The target is a peptidase S24/S26A/S26B/S26C domain-containing protein from Pseudoalteromonas.

Target sequence: MLDSNFNKADLYLDLPHGVSGLIEKNKNATFYGIASGRSMEGVGIFDGDLLMIDRSLSVEPGDVIVAVLNGQYVCKIADLKNNLLLSASDEYGPYKLKEGDEFTLEGVVSSSVRMHRGNIKDTI

Starting nanobody, numbered sequentially like the target: QVQLVETGGGLVQAGGSLRLSCAASGNTFRIKYMGWYRQAPGKQRELVAAINRGGNAVYADSVQGRFTISRDNAKNAVYLQMNSLTPEDTAVYFCNAYSLSTGSRLGFEEYWGQGTQVTVSS

In silico complex, binder last:
Amino acid sequence: MLDSNFNKADLYLDLPHGVSGLIEKNKNATFYGIASGRSMEGVGIFDGDLLMIDRSLSVEPGDVIVAVLNGQYVCKIADLKNNLLLSASDEYGPYKLKEGDEFTLEGVVSSSVRMHRGNIKDTI
Amino acid sequence: QVQLVETGGGLVQAGGSLRLSCAASGNTFRIKYMGWYRQAPGKQRELVAAINRGGNAVYADSVQGRFTISRDNAKNAVYLQMNSLTPEDTAVYFCNAYSLSTGSRLGFEEYWGQGTQVTVSS
Repeated sequence: MLDSNFNKADLYLDLPHGVSGLIEKNKNATFYGIASGRSMEGVGIFDGDLLMIDRSLSVEPGDVIVAVLNGQYVCKIADLKNNLLLSASDEYGPYKLKEGDEFTLEGVVSSSVRMHRGNIKDTI
Repeated sequence: QVQLVETGGGLVQAGGSLRLSCAASGNTFRIKYMGWYRQAPGKQRELVAAINRGGNAVYADSVQGRFTISRDNAKNAVYLQMNSLTPEDTAVYFCNAYSLSTGSRLGFEEYWGQGTQVTVSS
């Protein structure tokens, strides 16, 4: 059943600059990665999804970020003021940043793309 | 919206114990993390402990082994058992929750209680 205010224009949007115009607002500061694992399924990020990582955005508590932690890329929910990295899955626990950790913020995940047919890796 | 209410604060002698409780109300289904933070006068608020729905917890180094966080998902409540208290534990203790964002934002939204005073006398 359609909403009472639904009209055909809302269903068939015209994107004059394509999808990239919606999601690459800060192109010079945007990087791309492929999500791996299951720790972020609770926010709708699944293994194999394309991530847009915007280094121009300031991290706010609760943002999804990409970082390098002890030499490994991680995608987590950030609470950096309190030195916490959270997962969006109940089976993965929170991580407290401690002295001696090597932590480098790569940026805020501003959007993600999932291909429901095919695989992003195969198309590149 | 999520509302958090702390109870159980008060005055206790050094070496004593105290149990804090926090009840969540409102849109509680979306709560993924609950925790306790504390703020002493003139200091920044600091993490005490945090716990996810699965029961996985982290603790500040200063409270490890003395404090235990636990969670009752059915009651939407989080607890902090504080043992072997010292005057350095004196602070306002805040309940915190992270909830899945609604609609237009990816990630979590942050909610705080009003705080409860814990005072440990010598």

Every structure here, and every gain, loss or tie in binding, is a computational estimate rather than a measurement.

## Mutant 1: Y98H

Q: Would Y98H, in CDR3, be preferred over the incumbent, our starting design, for engaging the target?

A: No, neither is predicted to bind better. Tyrosine hydrogen-bonds to target D79 and rests against it and L86, whereas histidine only grazes D79. Binder Y37 and D61 also lose polar contacts, but new packing by binder L100 and F108 may compensate. Y98 stays.

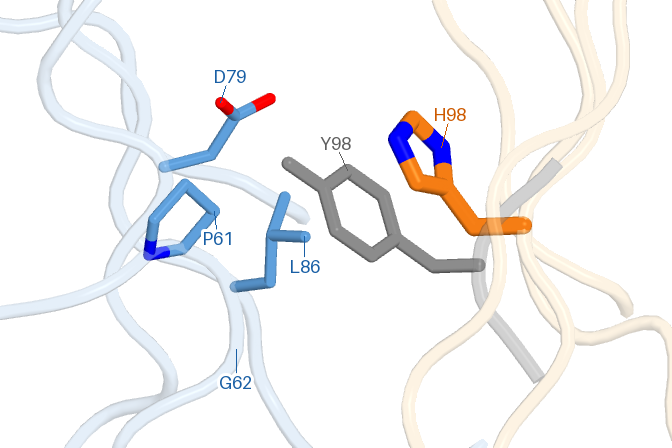
Y98H near target D79 and L86, with the old side chain gray, the new one orange and target residues blue. Dashes in these pictures mark polar contacts in a single prediction; some don't hold up in repeat predictions, and the text doesn't count them.

## Mutant 2: L106R

Q: How does L106R, in CDR3, stack up against the incumbent?

A: Roughly level in predicted binding. Leucine touches target V43, V64 and V109; arginine instead lies along E60, G62 and D63, forming a salt bridge with D63. Binder R53 meanwhile loses its salt bridge to target D90. The exchange seems even, and L106 stays.

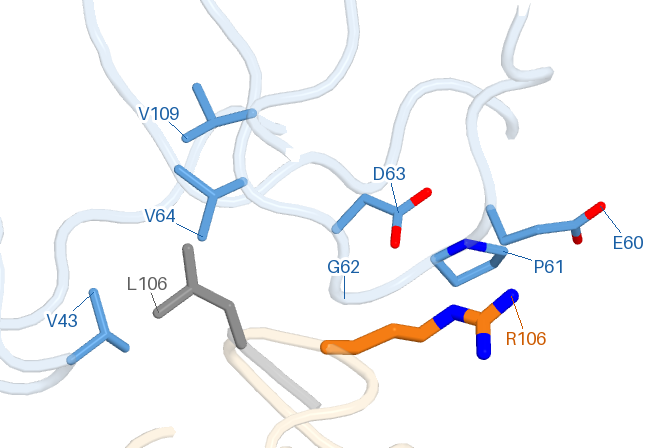
L106R with target V43, V64, V109 and the stretch from E60 to D63.

## Mutant 3: F108L

Q: Consider F108L, in CDR3. Does it raise, lower or preserve binding?

A: The prediction is that it preserves it. Phenylalanine nestles against target V43, I77, L86 and A88. Of these, leucine keeps only I77, though the backbone hydrogen bond to target G62 survives. A smaller hydrophobic side chain apparently suffices, but without a gain F108 remains.

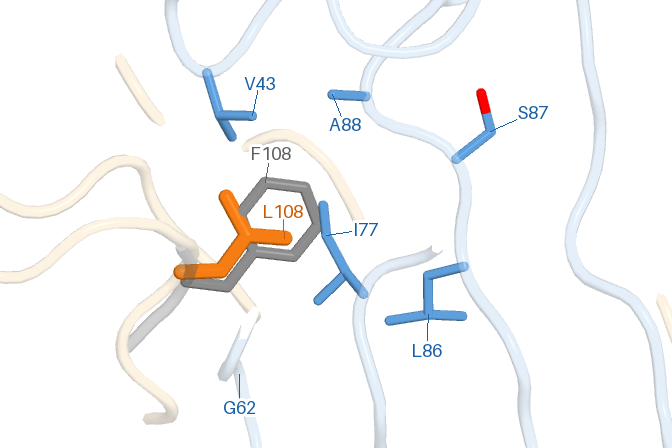
F108L among target V43, G62, I77, L86 and A88.

## Mutant 4: K32Q

Q: Any binding penalty from K32Q, in CDR1?

A: None; it brings a predicted gain. Lysine only brushes target D90, and glutamine makes no lasting contact, so the local contacts do not explain this. Elsewhere, binder E110 is no longer close to the similarly charged target D79, which might help. K32Q becomes the incumbent.

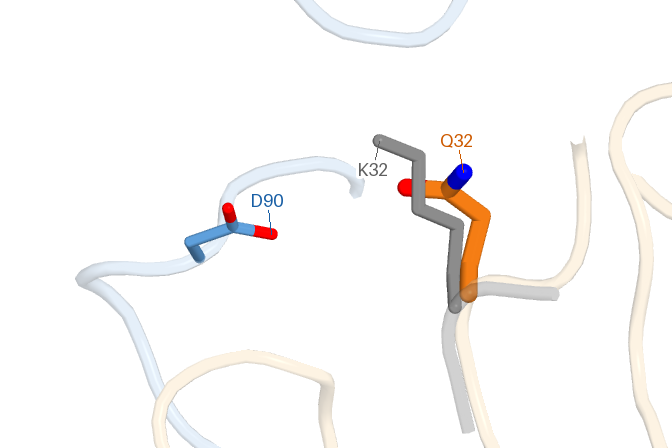
K32Q beside target D90.

## Mutant 5: Y33R

Q: If Y33R were made in CDR1, would you expect a stronger or weaker binder?

A: Much weaker, by prediction. Tyrosine lies against target L86 and P94 and hydrogen-bonds to the backbone of S87. The arginine mutant cannot be placed reliably on the target, so its contacts are unknown. A long, positive side chain may fit poorly against these nonpolar residues. Y33 stays.

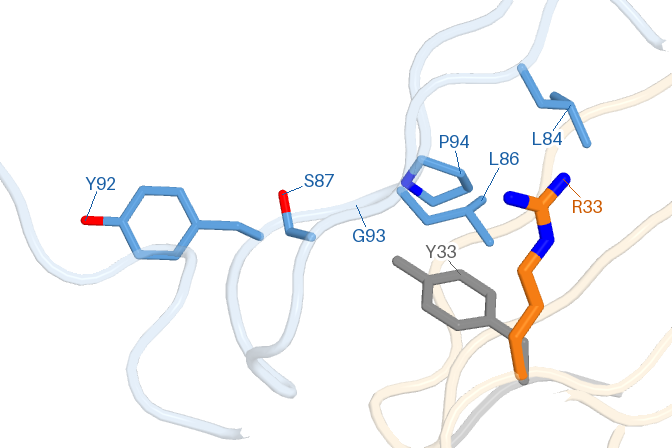
Y33R laid onto the incumbent's pose, with target L86, S87 and P94.

## Mutant 6: N56I

Q: Is N56I, in CDR2, better, worse or the same as the incumbent?

A: About the same in modelled binding. Asparagine touches target G93, and isoleucine extends that contact to E91 and Y92, while framework L47 loses touch with target N82. Covering more of this loop brings no net benefit, so N56 stays.

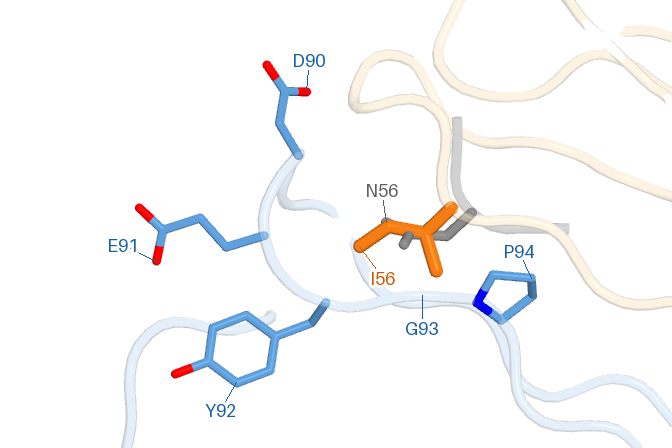
N56I along the target loop from D90 to P94.

## Mutant 7: Y33W

Q: Would Y33W, in CDR1, be preferred over the incumbent?

A: No, the incumbent is predicted to bind far better, and it stays. Tryptophan retains tyrosine's packing with target L86 and P94 and the hydrogen bond to the S87 backbone, so the contacts do not account for the drop. Taken with arginine, this suggests little room for anything longer or bulkier than tyrosine.

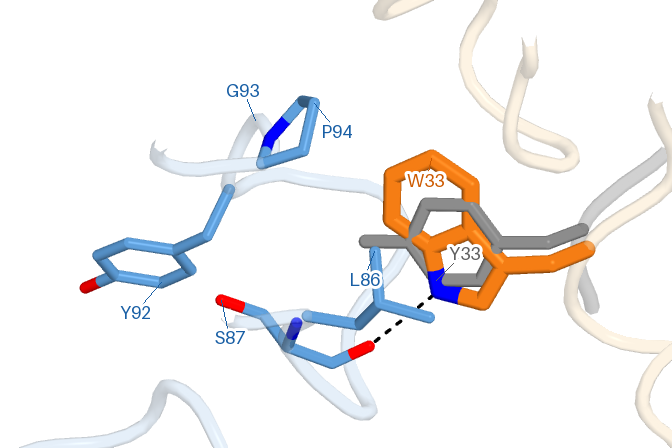
Y33W with target L86, S87 and P94.

## Mutant 8: L106G

Q: How does L106G, in CDR3, compare with the incumbent?

A: Roughly level, as computed. Leucine's contacts with target V43 and V64 vanish, glycine makes no stable ones, and binder L47 leaves target N82. Since arginine is tolerated too, this side chain probably contributes little. L106 is retained.

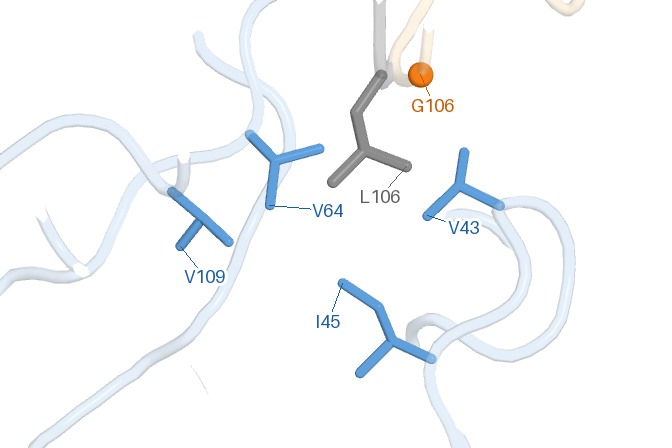
L106G near target V43, I45, V64 and V109.

## Mutant 9: Y33D

Q: Consider Y33D, in CDR1. Does it raise, lower or preserve binding?

A: It preserves predicted binding. Aspartate gives up target P94 but keeps L86 and the S87 backbone bond, adding packing and another hydrogen bond with S87. Binder Q32 now reaches target S87, S89 and D90, while binder Y37 and Y98 lose contacts with target D79. Size may therefore matter more here than aromatic character. Y33 stays.

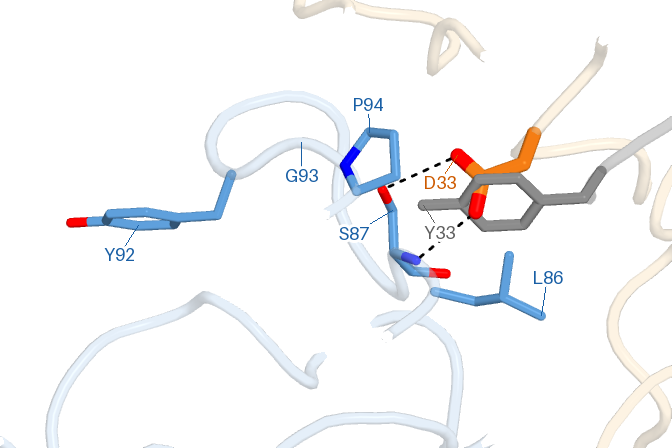
Y33D with target L86, S87 and P94.

## Mutant 10: A57S

Q: Any binding penalty from A57S, in CDR2?

A: None is predicted, and no bonus either. Alanine and serine both only skim target P94, so the added hydroxyl seems to find no partner. A57 stays.

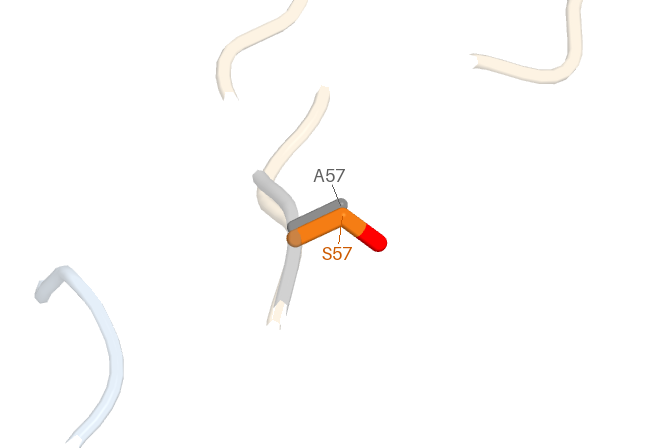
A57S, with no target residue near enough to draw.

## Mutant 11: Y59H

Q: With Y59H in CDR2, would you expect a stronger or weaker binder?

A: Neither; computed binding is comparable. Both rings make only glancing contact with target K96, suggesting that this position lies at the edge of the interface. Y59 stays.

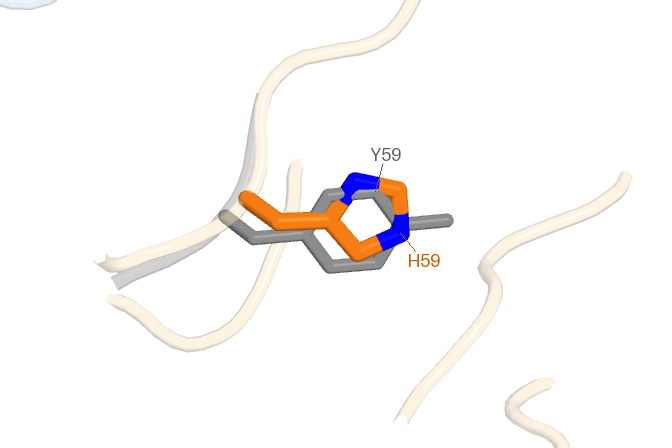
Y59H, with no target residue within drawing range.

## Mutant 12: R105W

Q: Is R105W, in CDR3, better, worse or the same as the incumbent?

A: Worse, according to the prediction. Arginine forms a salt bridge with target D63 and a hydrogen bond to the backbone of P61. Tryptophan holds no steady contact, and binder L47 loses target N82. Removing the positive partner of D63 is a likely cause, and R105 stays.

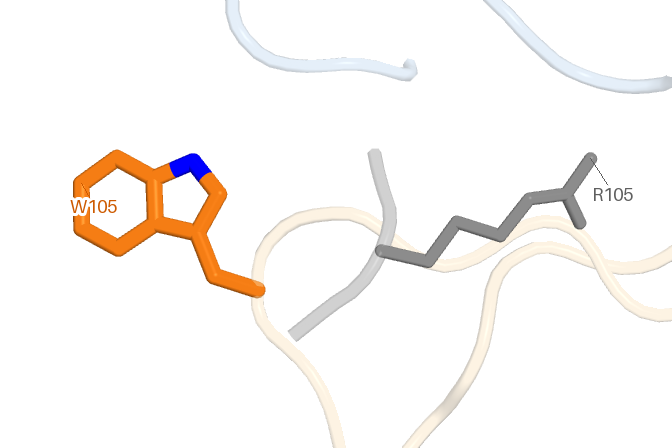
R105W with the old binder laid onto the new pose and no target residue close enough to draw.

## Mutant 13: N52H

Q: Would N52H, in CDR2, be preferred over the incumbent?

A: No, the incumbent is predicted to bind better. Asparagine hydrogen-bonds to the backbone of target D90 and Y92. Histidine bonds to the S89 backbone instead and presses against D90, which binder R53 stops packing against. The compact amide probably matches this loop's backbone better than a ring does. N52 stays.

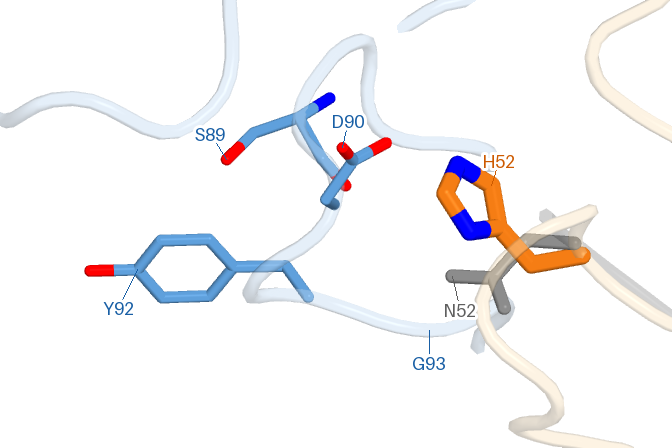
N52H beside target S89, D90, Y92 and G93.

## Mutant 14: Y98K

Q: How does Y98K, in CDR3, stack up against the incumbent?

A: Ahead of it in predicted binding. Tyrosine's hydrogen bond and packing with target D79 give way to a salt bridge, while lysine still touches target L86. A full positive charge may be what the shorter, usually neutral histidine lacked.

Binder Q32 and Y33 also gain contacts with target S89 and S87, respectively. Binder Y37 loses its bond to target D79, and binder F108 loses target V43 and its backbone bond to G62. K32Q+Y98K becomes the incumbent.

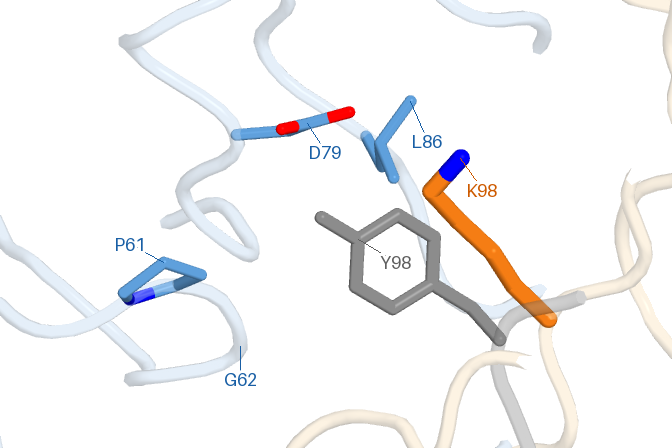
Y98K with target P61, G62, D79 and L86.

## Mutant 15: G54D

Q: Consider G54D, in CDR2. Does it raise, lower or preserve binding?

A: It sharply lowers predicted binding. Glycine hardly meets target D90, whereas aspartate pushes a second negative charge against it. Binder Q32 and Y33 lose their new contacts with target S89 and S87. Repulsion is the likely cause, though losing glycine's flexibility could contribute. G54 stays.

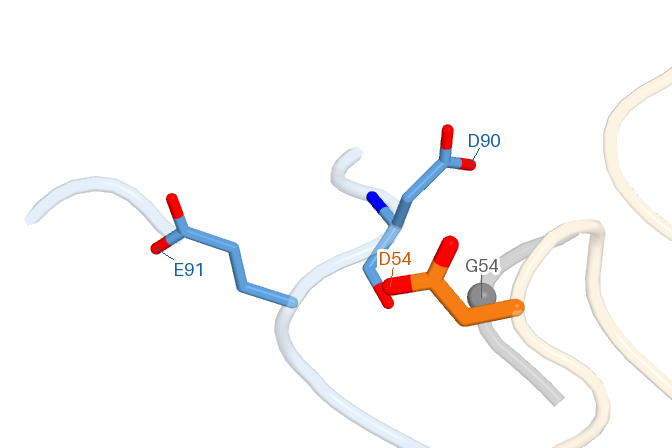
G54D beside target D90 and E91.

## Mutant 16: F108E

Q: Any binding penalty from F108E, in CDR3?

A: Yes, a penalty is predicted. In the incumbent, phenylalanine contacts target P61, G62, I77, D79 and L86; glutamate holds none of them. The salt bridge from binder K98 to target D79 also goes, as does packing by binder Y37 and L106. A partly hydrophobic patch beside an aspartate plausibly accepts leucine but disfavors an acid. F108 stays.

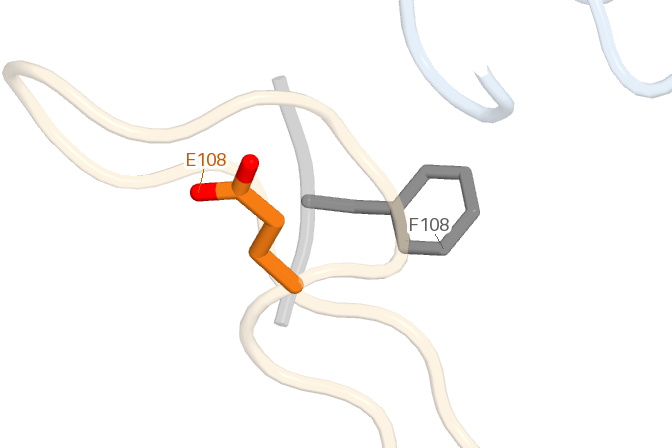
F108E with the old binder laid onto the new pose and no target residue close enough to draw.

## What the predictions favor

The best design overall is K32Q+Y98K, with a confidently modelled interface and far better predicted binding than the start.

Final sequence: QVQLVETGGGLVQAGGSLRLSCAASGNTFRIQYMGWYRQAPGKQRELVAAINRGGNAVYADSVQGRFTISRDNAKNAVYLQMNSLTPEDTAVYFCNAKSLSTGSRLGFEEYWGQGTQVTVSS

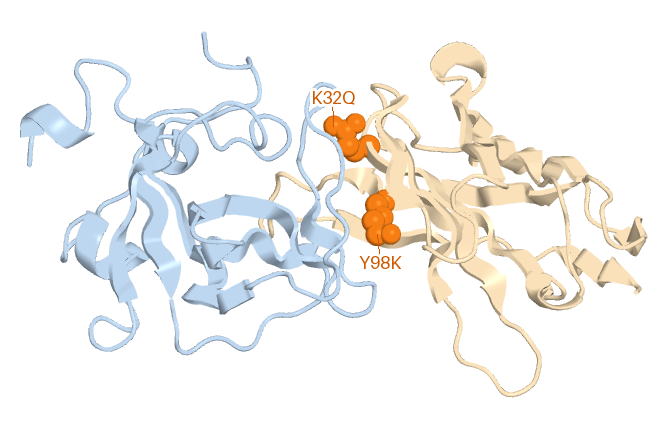
The final complex, with the target pale blue, the binder pale orange and the side chains of Q32 and K98 as orange spheres.

The predictions favor positive side chains facing the target's acids: lysine at binder position 98 for D79, and arginine at 105 for D63. They favor a hydrophobic residue at binder 108, either phenylalanine or leucine, against target I77. Binder 33 does well with tyrosine or the smaller aspartate, touching target L86 and bonding to the S87 backbone.

Along the target loop from S89 to Y92, the models prefer asparagine at binder 52 for backbone hydrogen bonds and glycine at 54. Glutamine is favored over lysine at binder 32, for uncertain reasons. Binder positions 56, 57, 59 and 106 tolerate the changes tried.

What the predictions disfavor is a longer or bulkier side chain at binder 33, histidine at 52, tryptophan in place of the charge at 105, and an acid at 54 or 108, where the target already presents D90 and D79.